The target was a thioredoxin from the archaeal order Methanomicrobiales. Its binding site was a short helix with neighbouring loops, and the binder was an antibody Fv. Every structure and outcome described here was computed, and none was measured.

Target sequence: MAVKVISFYQEGCMGCEEQTPILREAEKDLGIKIEEIDAVKNPEYIKKYNLRVTPTTIVFDGDEVRERMEGLVHREDLEAAIRRHLTEPLPR

Starting Fv: VH: QVQLVQSGAEVKKPGASVKVSCKASGYTFTKHFINWVRQATGQGLEWMGWMFPDNGLTGYAQKFQGRVTMTRNTSISTAYMELSSLRSEDTAVYYCARELPVDYLNGLYAMDVWGQGTTVTVSS VL: QSVLTQPPSVSAAPGQKVTISCSGSSSNFGNYYVYWYQQLPGTAPKLLIYSNSNRPSGIPDRFSGSKSGTSATLGITGLQTGDEADYYCGTDKDNNSPDMVFGGGTKLTVL

Binder residues carry H: or L: for the heavy or light chain, and target residues have no prefix. Numbering runs sequentially along each chain.

Initially, the heavy chain covered the helix from Pro43 to Lys48. H:Phe33, H:Trp50, H:Phe52 and H:Leu57 surrounded Glu44, which hydrogen-bonded to H:Asn55. In CDR-H3, H:Glu99 formed a salt bridge with Lys47, H:Val102 rested against Pro43, and H:Tyr104 and H:Leu108 met Ile46. Each step mutated the best design so far, called the template.

## Step 1

The L:N96G/L:S97D variant was expected to bind about as tightly as the template. Neither CDR-L3 position held a lasting contact before or after. H:Trp50 slipped off Glu44 and H:Leu57 off Tyr45 without evident cost, and the template stayed unchanged.

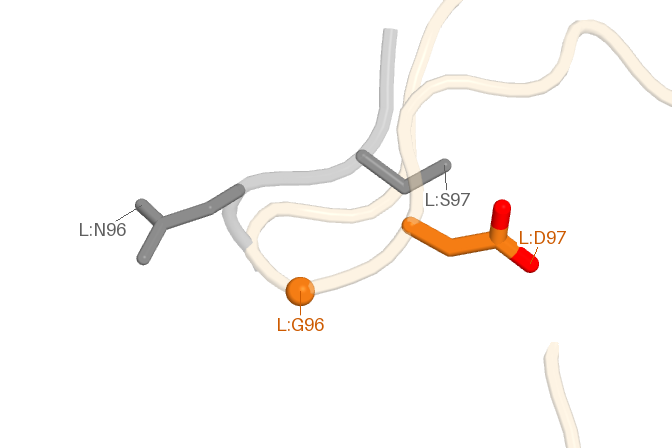
L:N96G/L:S97D, with the old binder overlaid on the new pose, old side chains gray and new ones orange; target residues, otherwise blue, were too distant to draw. Each close-up shows one of several predicted models, with close polar atoms joined by dashes; a bond that most other predictions lack is treated as absent in the text.

## Step 2

In the model, H:E99N/L:S97F left the binder far worse at binding, and the pair was dropped. No reliable pose emerged. Neutral asparagine could not preserve the salt bridge from H:Glu99 to Lys47, a plausible cause, although a bulky ring replacing the previously uninvolved L:Ser97 may also have interfered.

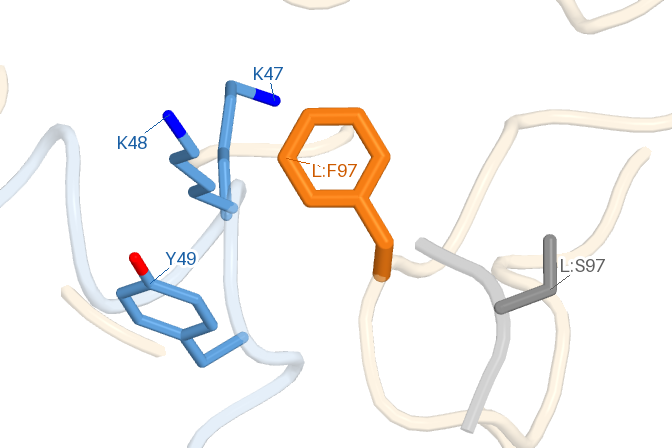
L:S97F near Lys47, Lys48 and Tyr49, overlaid on the template's pose.

## Step 3

With H:F33N/H:W50E/L:N31Y/L:Y32W, predicted binding went down sharply, and the variant could not be placed with confidence. The template's H:Phe33 and H:Trp50 had together covered Pro43, Glu44, Lys47 and Lys48, whereas the CDR-L1 residues had only grazed Arg52. Removing both heavy-chain rings and putting an acid near Glu44 seemed the likelier problem, but no mutation was isolated. None was kept.

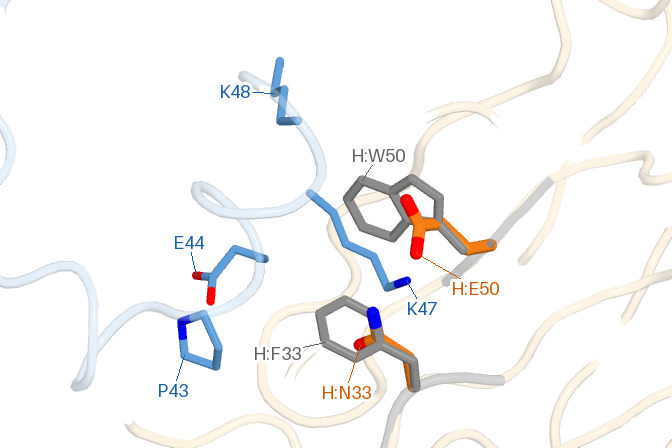
H:F33N/H:W50E beside Pro43, Glu44, Lys47 and Lys48, overlaid on the template's pose.

## Step 4

The binder with H:Y109E was predicted to bind about as avidly as the template, which it did not replace. The CDR-H3 tyrosine had brushed Lys47, and glutamate made similarly faint contact with Lys47, Asn50 and Arg52. The pose shifted: Glu44 lost H:Phe33, H:Phe52 and H:Asn55, while L:Tyr33 met Arg52 and L:Asp92 hydrogen-bonded to Asn50. The gains may have offset the losses.

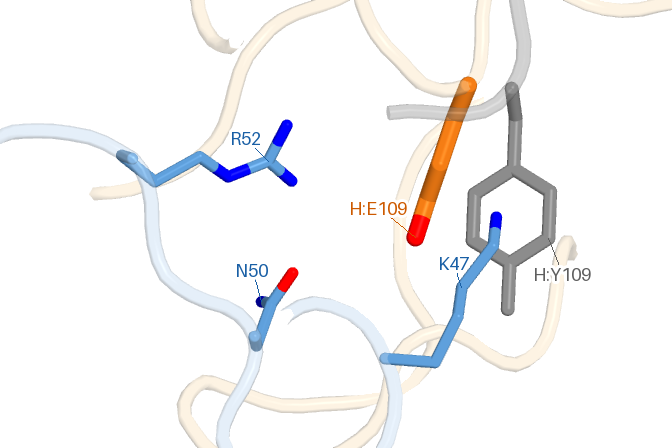
H:Y109E near Lys47, Asn50 and Arg52, with the old binder overlaid on the new pose.

## Step 5

The H:Y109D variant was expected to bind roughly as tightly as the template and was set aside. The shorter acid formed a salt bridge with Lys47, while H:Leu57 lost Tyr45. Since Lys47 already paired with H:Glu99, another carboxylate perhaps did little more than repay the cost of shedding its water.

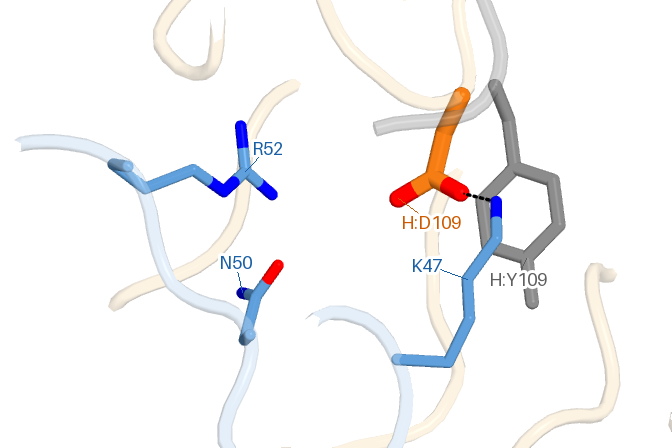
H:Y109D near Lys47, Asn50 and Arg52, with the old binder overlaid on the new pose.

## Step 6

In the model, H:L108V/L:N96G left the binder no better or worse at binding, so the template stood. The shorter valine gave up leucine's packing against Ile46 and Lys47, H:Val102 left Pro43, and L:Gly96 merely skimmed Asn50. That CDR-H3 packing appeared dispensable in this combination.

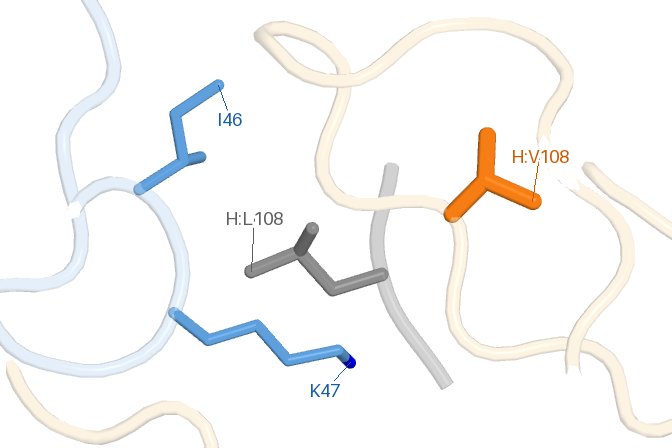
H:L108V beside Ile46 and Lys47.

## Step 7

With H:N55S, predicted binding went up, and this variant became the template. Serine in CDR-H2 hydrogen-bonded to Glu44 as asparagine had, while H:Val102 lost Pro43. The contacts alone did not explain the gain, though a compact hydroxyl may have met the carboxylate with better geometry or less loss of flexibility.

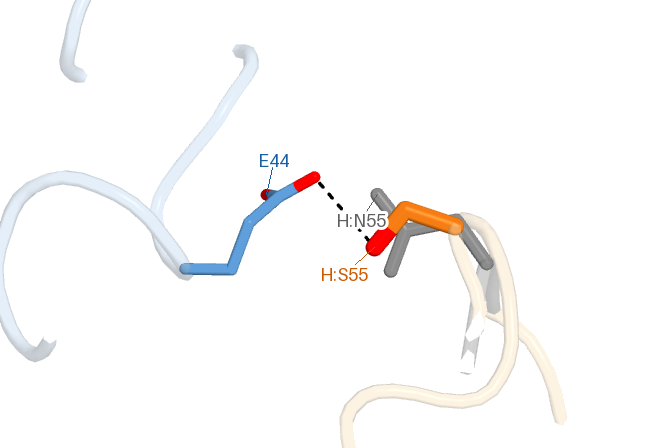
H:N55S beside Glu44.

## Step 8

The binder with H:L57A/L:Y32N was predicted to bind about as avidly as the template and was not adopted. Alanine retained Glu44 but lost leucine's reach to Tyr45 and Lys48. In CDR-L1, asparagine hydrogen-bonded to Arg52, where tyrosine had made no stable contact. L:Asp92 also formed a salt bridge with Arg52, and H:Val102 regained Pro43, possibly compensating for the trimmed side chain.

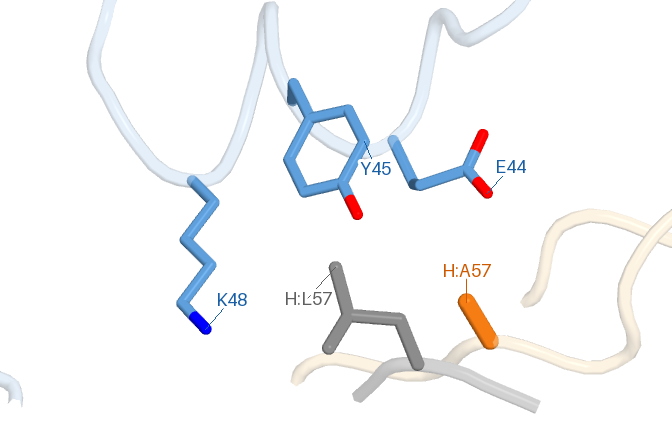
H:L57A beside Glu44, Tyr45 and Lys48.

## Step 9

The H:F33L/H:W50Y/H:Y104L/L:Y32H variant was expected to bind far more weakly than the template. It had no trustworthy pose and was discarded. H:Phe33 and H:Trp50 had lain against the helix, and H:Tyr104 against Val40, Pro43 and Ile46, while L:Tyr32 had lacked a steady partner. The heavy-chain replacements remained hydrophobic or aromatic but were smaller, suggesting that size and shape mattered somewhere in this group.

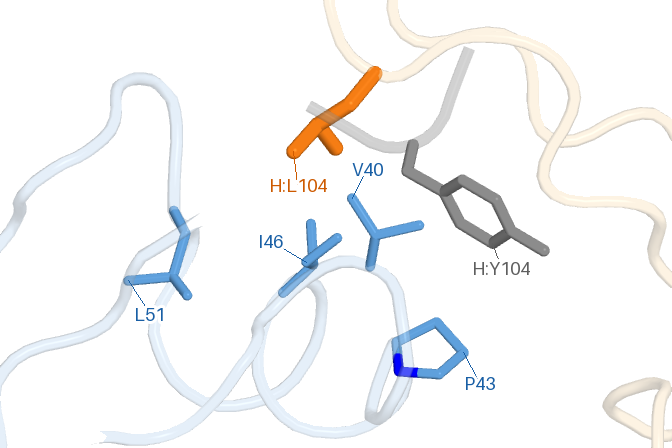
H:Y104L near Val40, Pro43, Ile46 and Leu51, overlaid on the template's pose.

## Step 10

In the model, H:F33N/H:L57F/H:Y104L/H:L105D left the binder worse at binding, and the template was retained. H:Asn33 only grazed the helix that phenylalanine had covered, H:Phe57 lost Lys48, and H:Leu104 kept Ile46 alone. H:Asp105 brushed just Gln10, whereas leucine had also skimmed Ile46 and the following loop. The pose moved, breaking the bond from H:Ser55 to Glu44. Together these losses apparently outweighed a new salt bridge between L:Asp92 and Arg52.

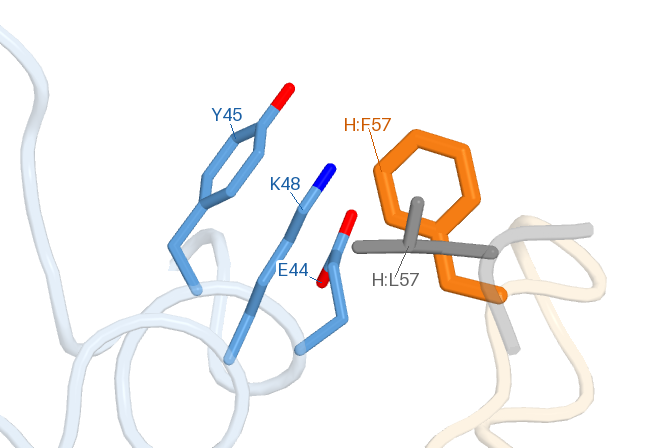
H:L57F beside Glu44, Tyr45 and Lys48.

## Step 11

With H:L105I/L:K93P, computed binding rose, and both mutations entered the template. Where leucine had made only glancing contact, H:Ile105 settled against Gln10, Ile46, Leu51 and Val53, and H:Val102 returned to Pro43. L:Pro93 exchanged lysine's packing against Arg52 for a light touch on Asn50. Isoleucine may have suited this largely nonpolar patch, or proline may have helped by stiffening CDR-L3.

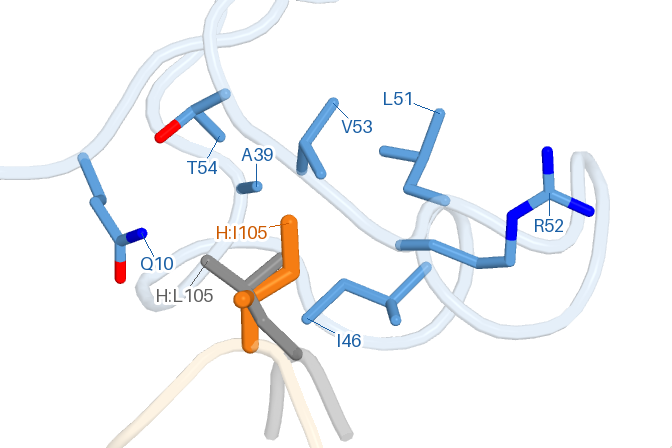
H:L105I among Gln10, Ala39, Ile46 and Leu51 through Thr54.

## Step 12

The binder with H:D103E/H:I105L/L:P93K/L:N96Y was predicted to bind more avidly than the template and replaced it. The restored H:Leu105 now lay against Ile46, Arg52, Val53 and Thr54. The restored L:Lys93 met Ile46 and hydrogen-bonded to Asn50 and the Leu51 backbone. Nearby, L:Asn95 engaged Arg52 through packing and a backbone hydrogen bond, and L:Pro98 reached Lys47.

With step 11 reversed, only H:D103E/L:N96Y separated this design from that of step 7. Yet H:Glu103 just grazed Val40, as aspartate had, and L:Tyr96 scarcely reached Asn50. The pair's benefit was therefore probably indirect, perhaps through loop positioning.

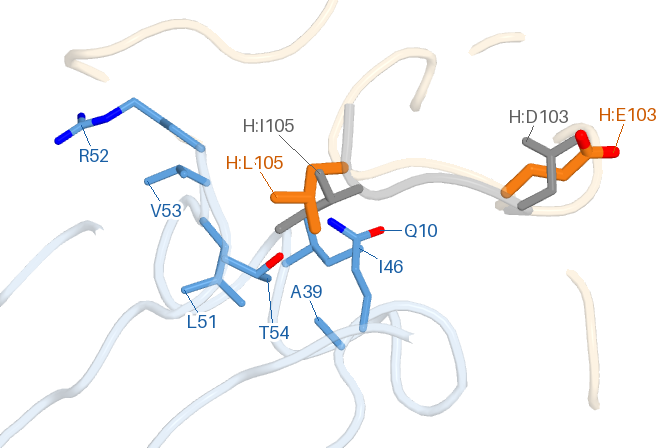
H:D103E/H:I105L with Gln10, Ala39, Ile46 and Leu51 through Thr54.

## Step 13

The H:F33N/H:E103S/L:D94G/L:Y96F variant was expected to bind much more weakly than the template. It yielded no dependable pose and was dropped. H:Phe33 had covered Pro43, Glu44 and Lys47, and the L:Asp94 backbone had bonded to Asn50, while the other two residues were peripheral. Losing the ring on the helix may have hurt, and glycine may have loosened CDR-L3. Every variant lacking H:Phe33 fared worse, although each carried other mutations.

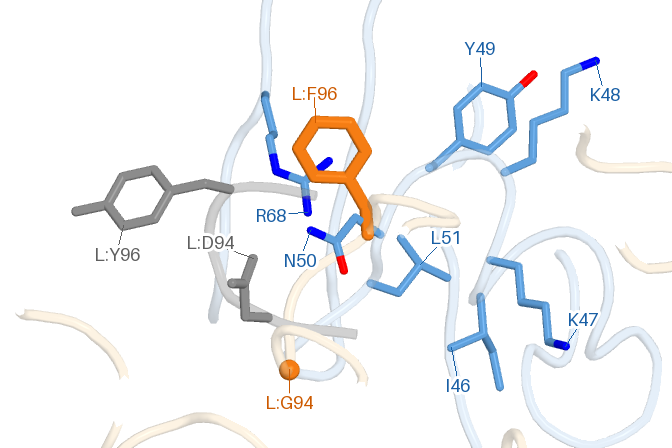
L:D94G/L:Y96F near Ile46 through Leu51 and Arg68, overlaid on the template's pose.

## Step 14

In the model, H:W50Q/L:N95D left the binder far worse at binding, and neither mutation was kept. Glutamine retained Lys47 and hydrogen-bonded to it, but lost tryptophan's contact with Glu44. In the shifted pose, H:Phe33, H:Phe52 and H:Ser55 also released Glu44, and L:Asp95 lost asparagine's hold on Arg52 despite its complementary charge. The broad indole may have braced its neighbours, though either mutation could have contributed.

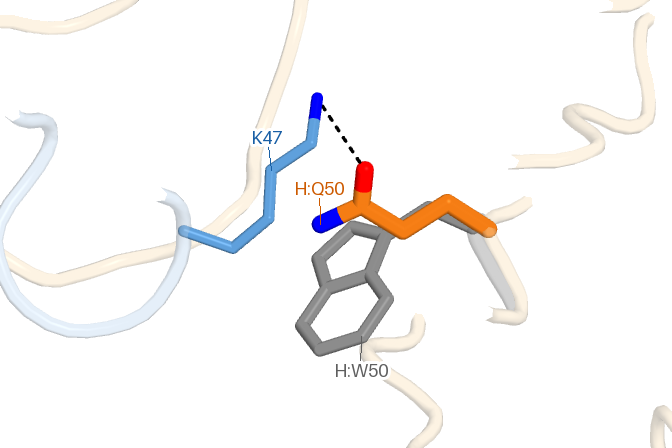
H:W50Q beside Lys47, with the old binder overlaid on the new pose.

## Step 15

With H:L105F/H:A110G/L:D94N/L:N95I, predicted binding went down, leaving the template in place. Phenylalanine kept leucine's partners and added Gln10, Ala39 and Leu51, while H:Gly110, like alanine, had no steady contact. However, L:Asn94 and L:Ile95 only brushed Asn50, their backbone hydrogen bonds gone. L:Lys93 also lost its hydrogen bonds, and H:Leu108 left Lys47. Wider hydrophobic coverage apparently could not make up for the disrupted CDR-L3 network.

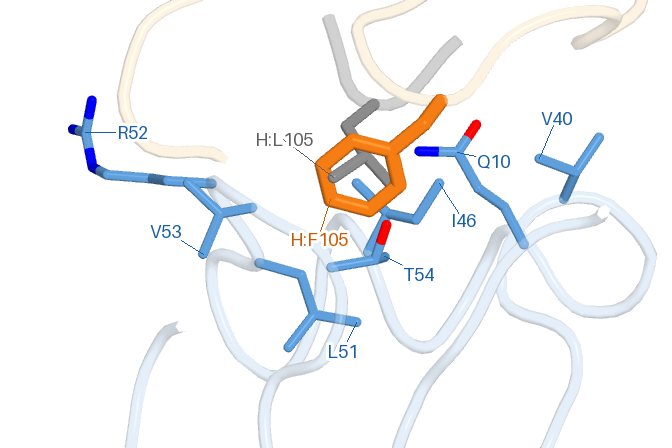
H:L105F among Gln10, Val40, Ile46 and Leu51 through Thr54.

## Final design

The step 12 variant ranked highest, with far better predicted binding than the start and a confidently modelled interface. Its net mutations were H:N55S/H:D103E/L:N96Y.

Final Fv: VH: QVQLVQSGAEVKKPGASVKVSCKASGYTFTKHFINWVRQATGQGLEWMGWMFPDSGLTGYAQKFQGRVTMTRNTSISTAYMELSSLRSEDTAVYYCARELPVEYLNGLYAMDVWGQGTTVTVSS VL: QSVLTQPPSVSAAPGQKVTISCSGSSSNFGNYYVYWYQQLPGTAPKLLIYSNSNRPSGIPDRFSGSKSGTSATLGITGLQTGDEADYYCGTDKDNYSPDMVFGGGTKLTVL

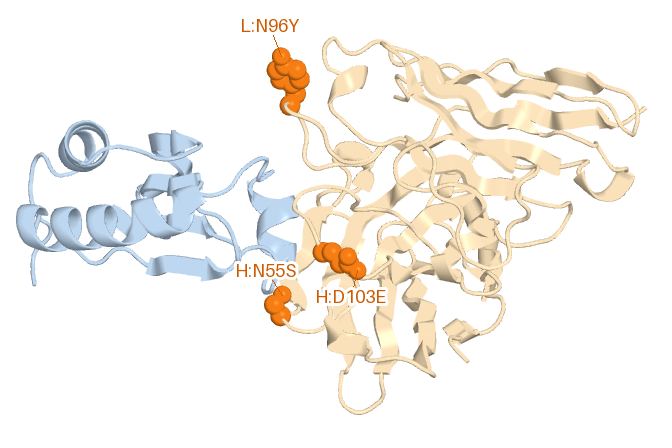
The final complex, with the target pale blue, the binder pale orange and the H:N55S/H:D103E/L:N96Y side chains as orange spheres.

On the helix, the predictions favored an aromatic surface of H:Phe33, H:Trp50 and H:Phe52 over Pro43, Glu44 and Lys47. They paired Glu44 with a small hydrogen-bond donor, H:Ser55, and Lys47 with an acid, H:Glu99. Around Ile46 and the following loop, they favored leucine or isoleucine at H:105. The best design added hydrogen bonds from L:Lys93, L:Asp94 and L:Asn95 to Asn50 through Arg52, with H:Glu103 and L:Tyr96 at the rim.

The predictions disfavored variants that shrank H:Phe33 or H:Trp50, neutralized H:Glu99, or replaced L:Asp94 or L:Asn95, although all that evidence came from combined mutations. An extra acid at H:109 brought no predicted gain, and shorter side chains at H:57 and H:108 were tolerated in the pairs tried.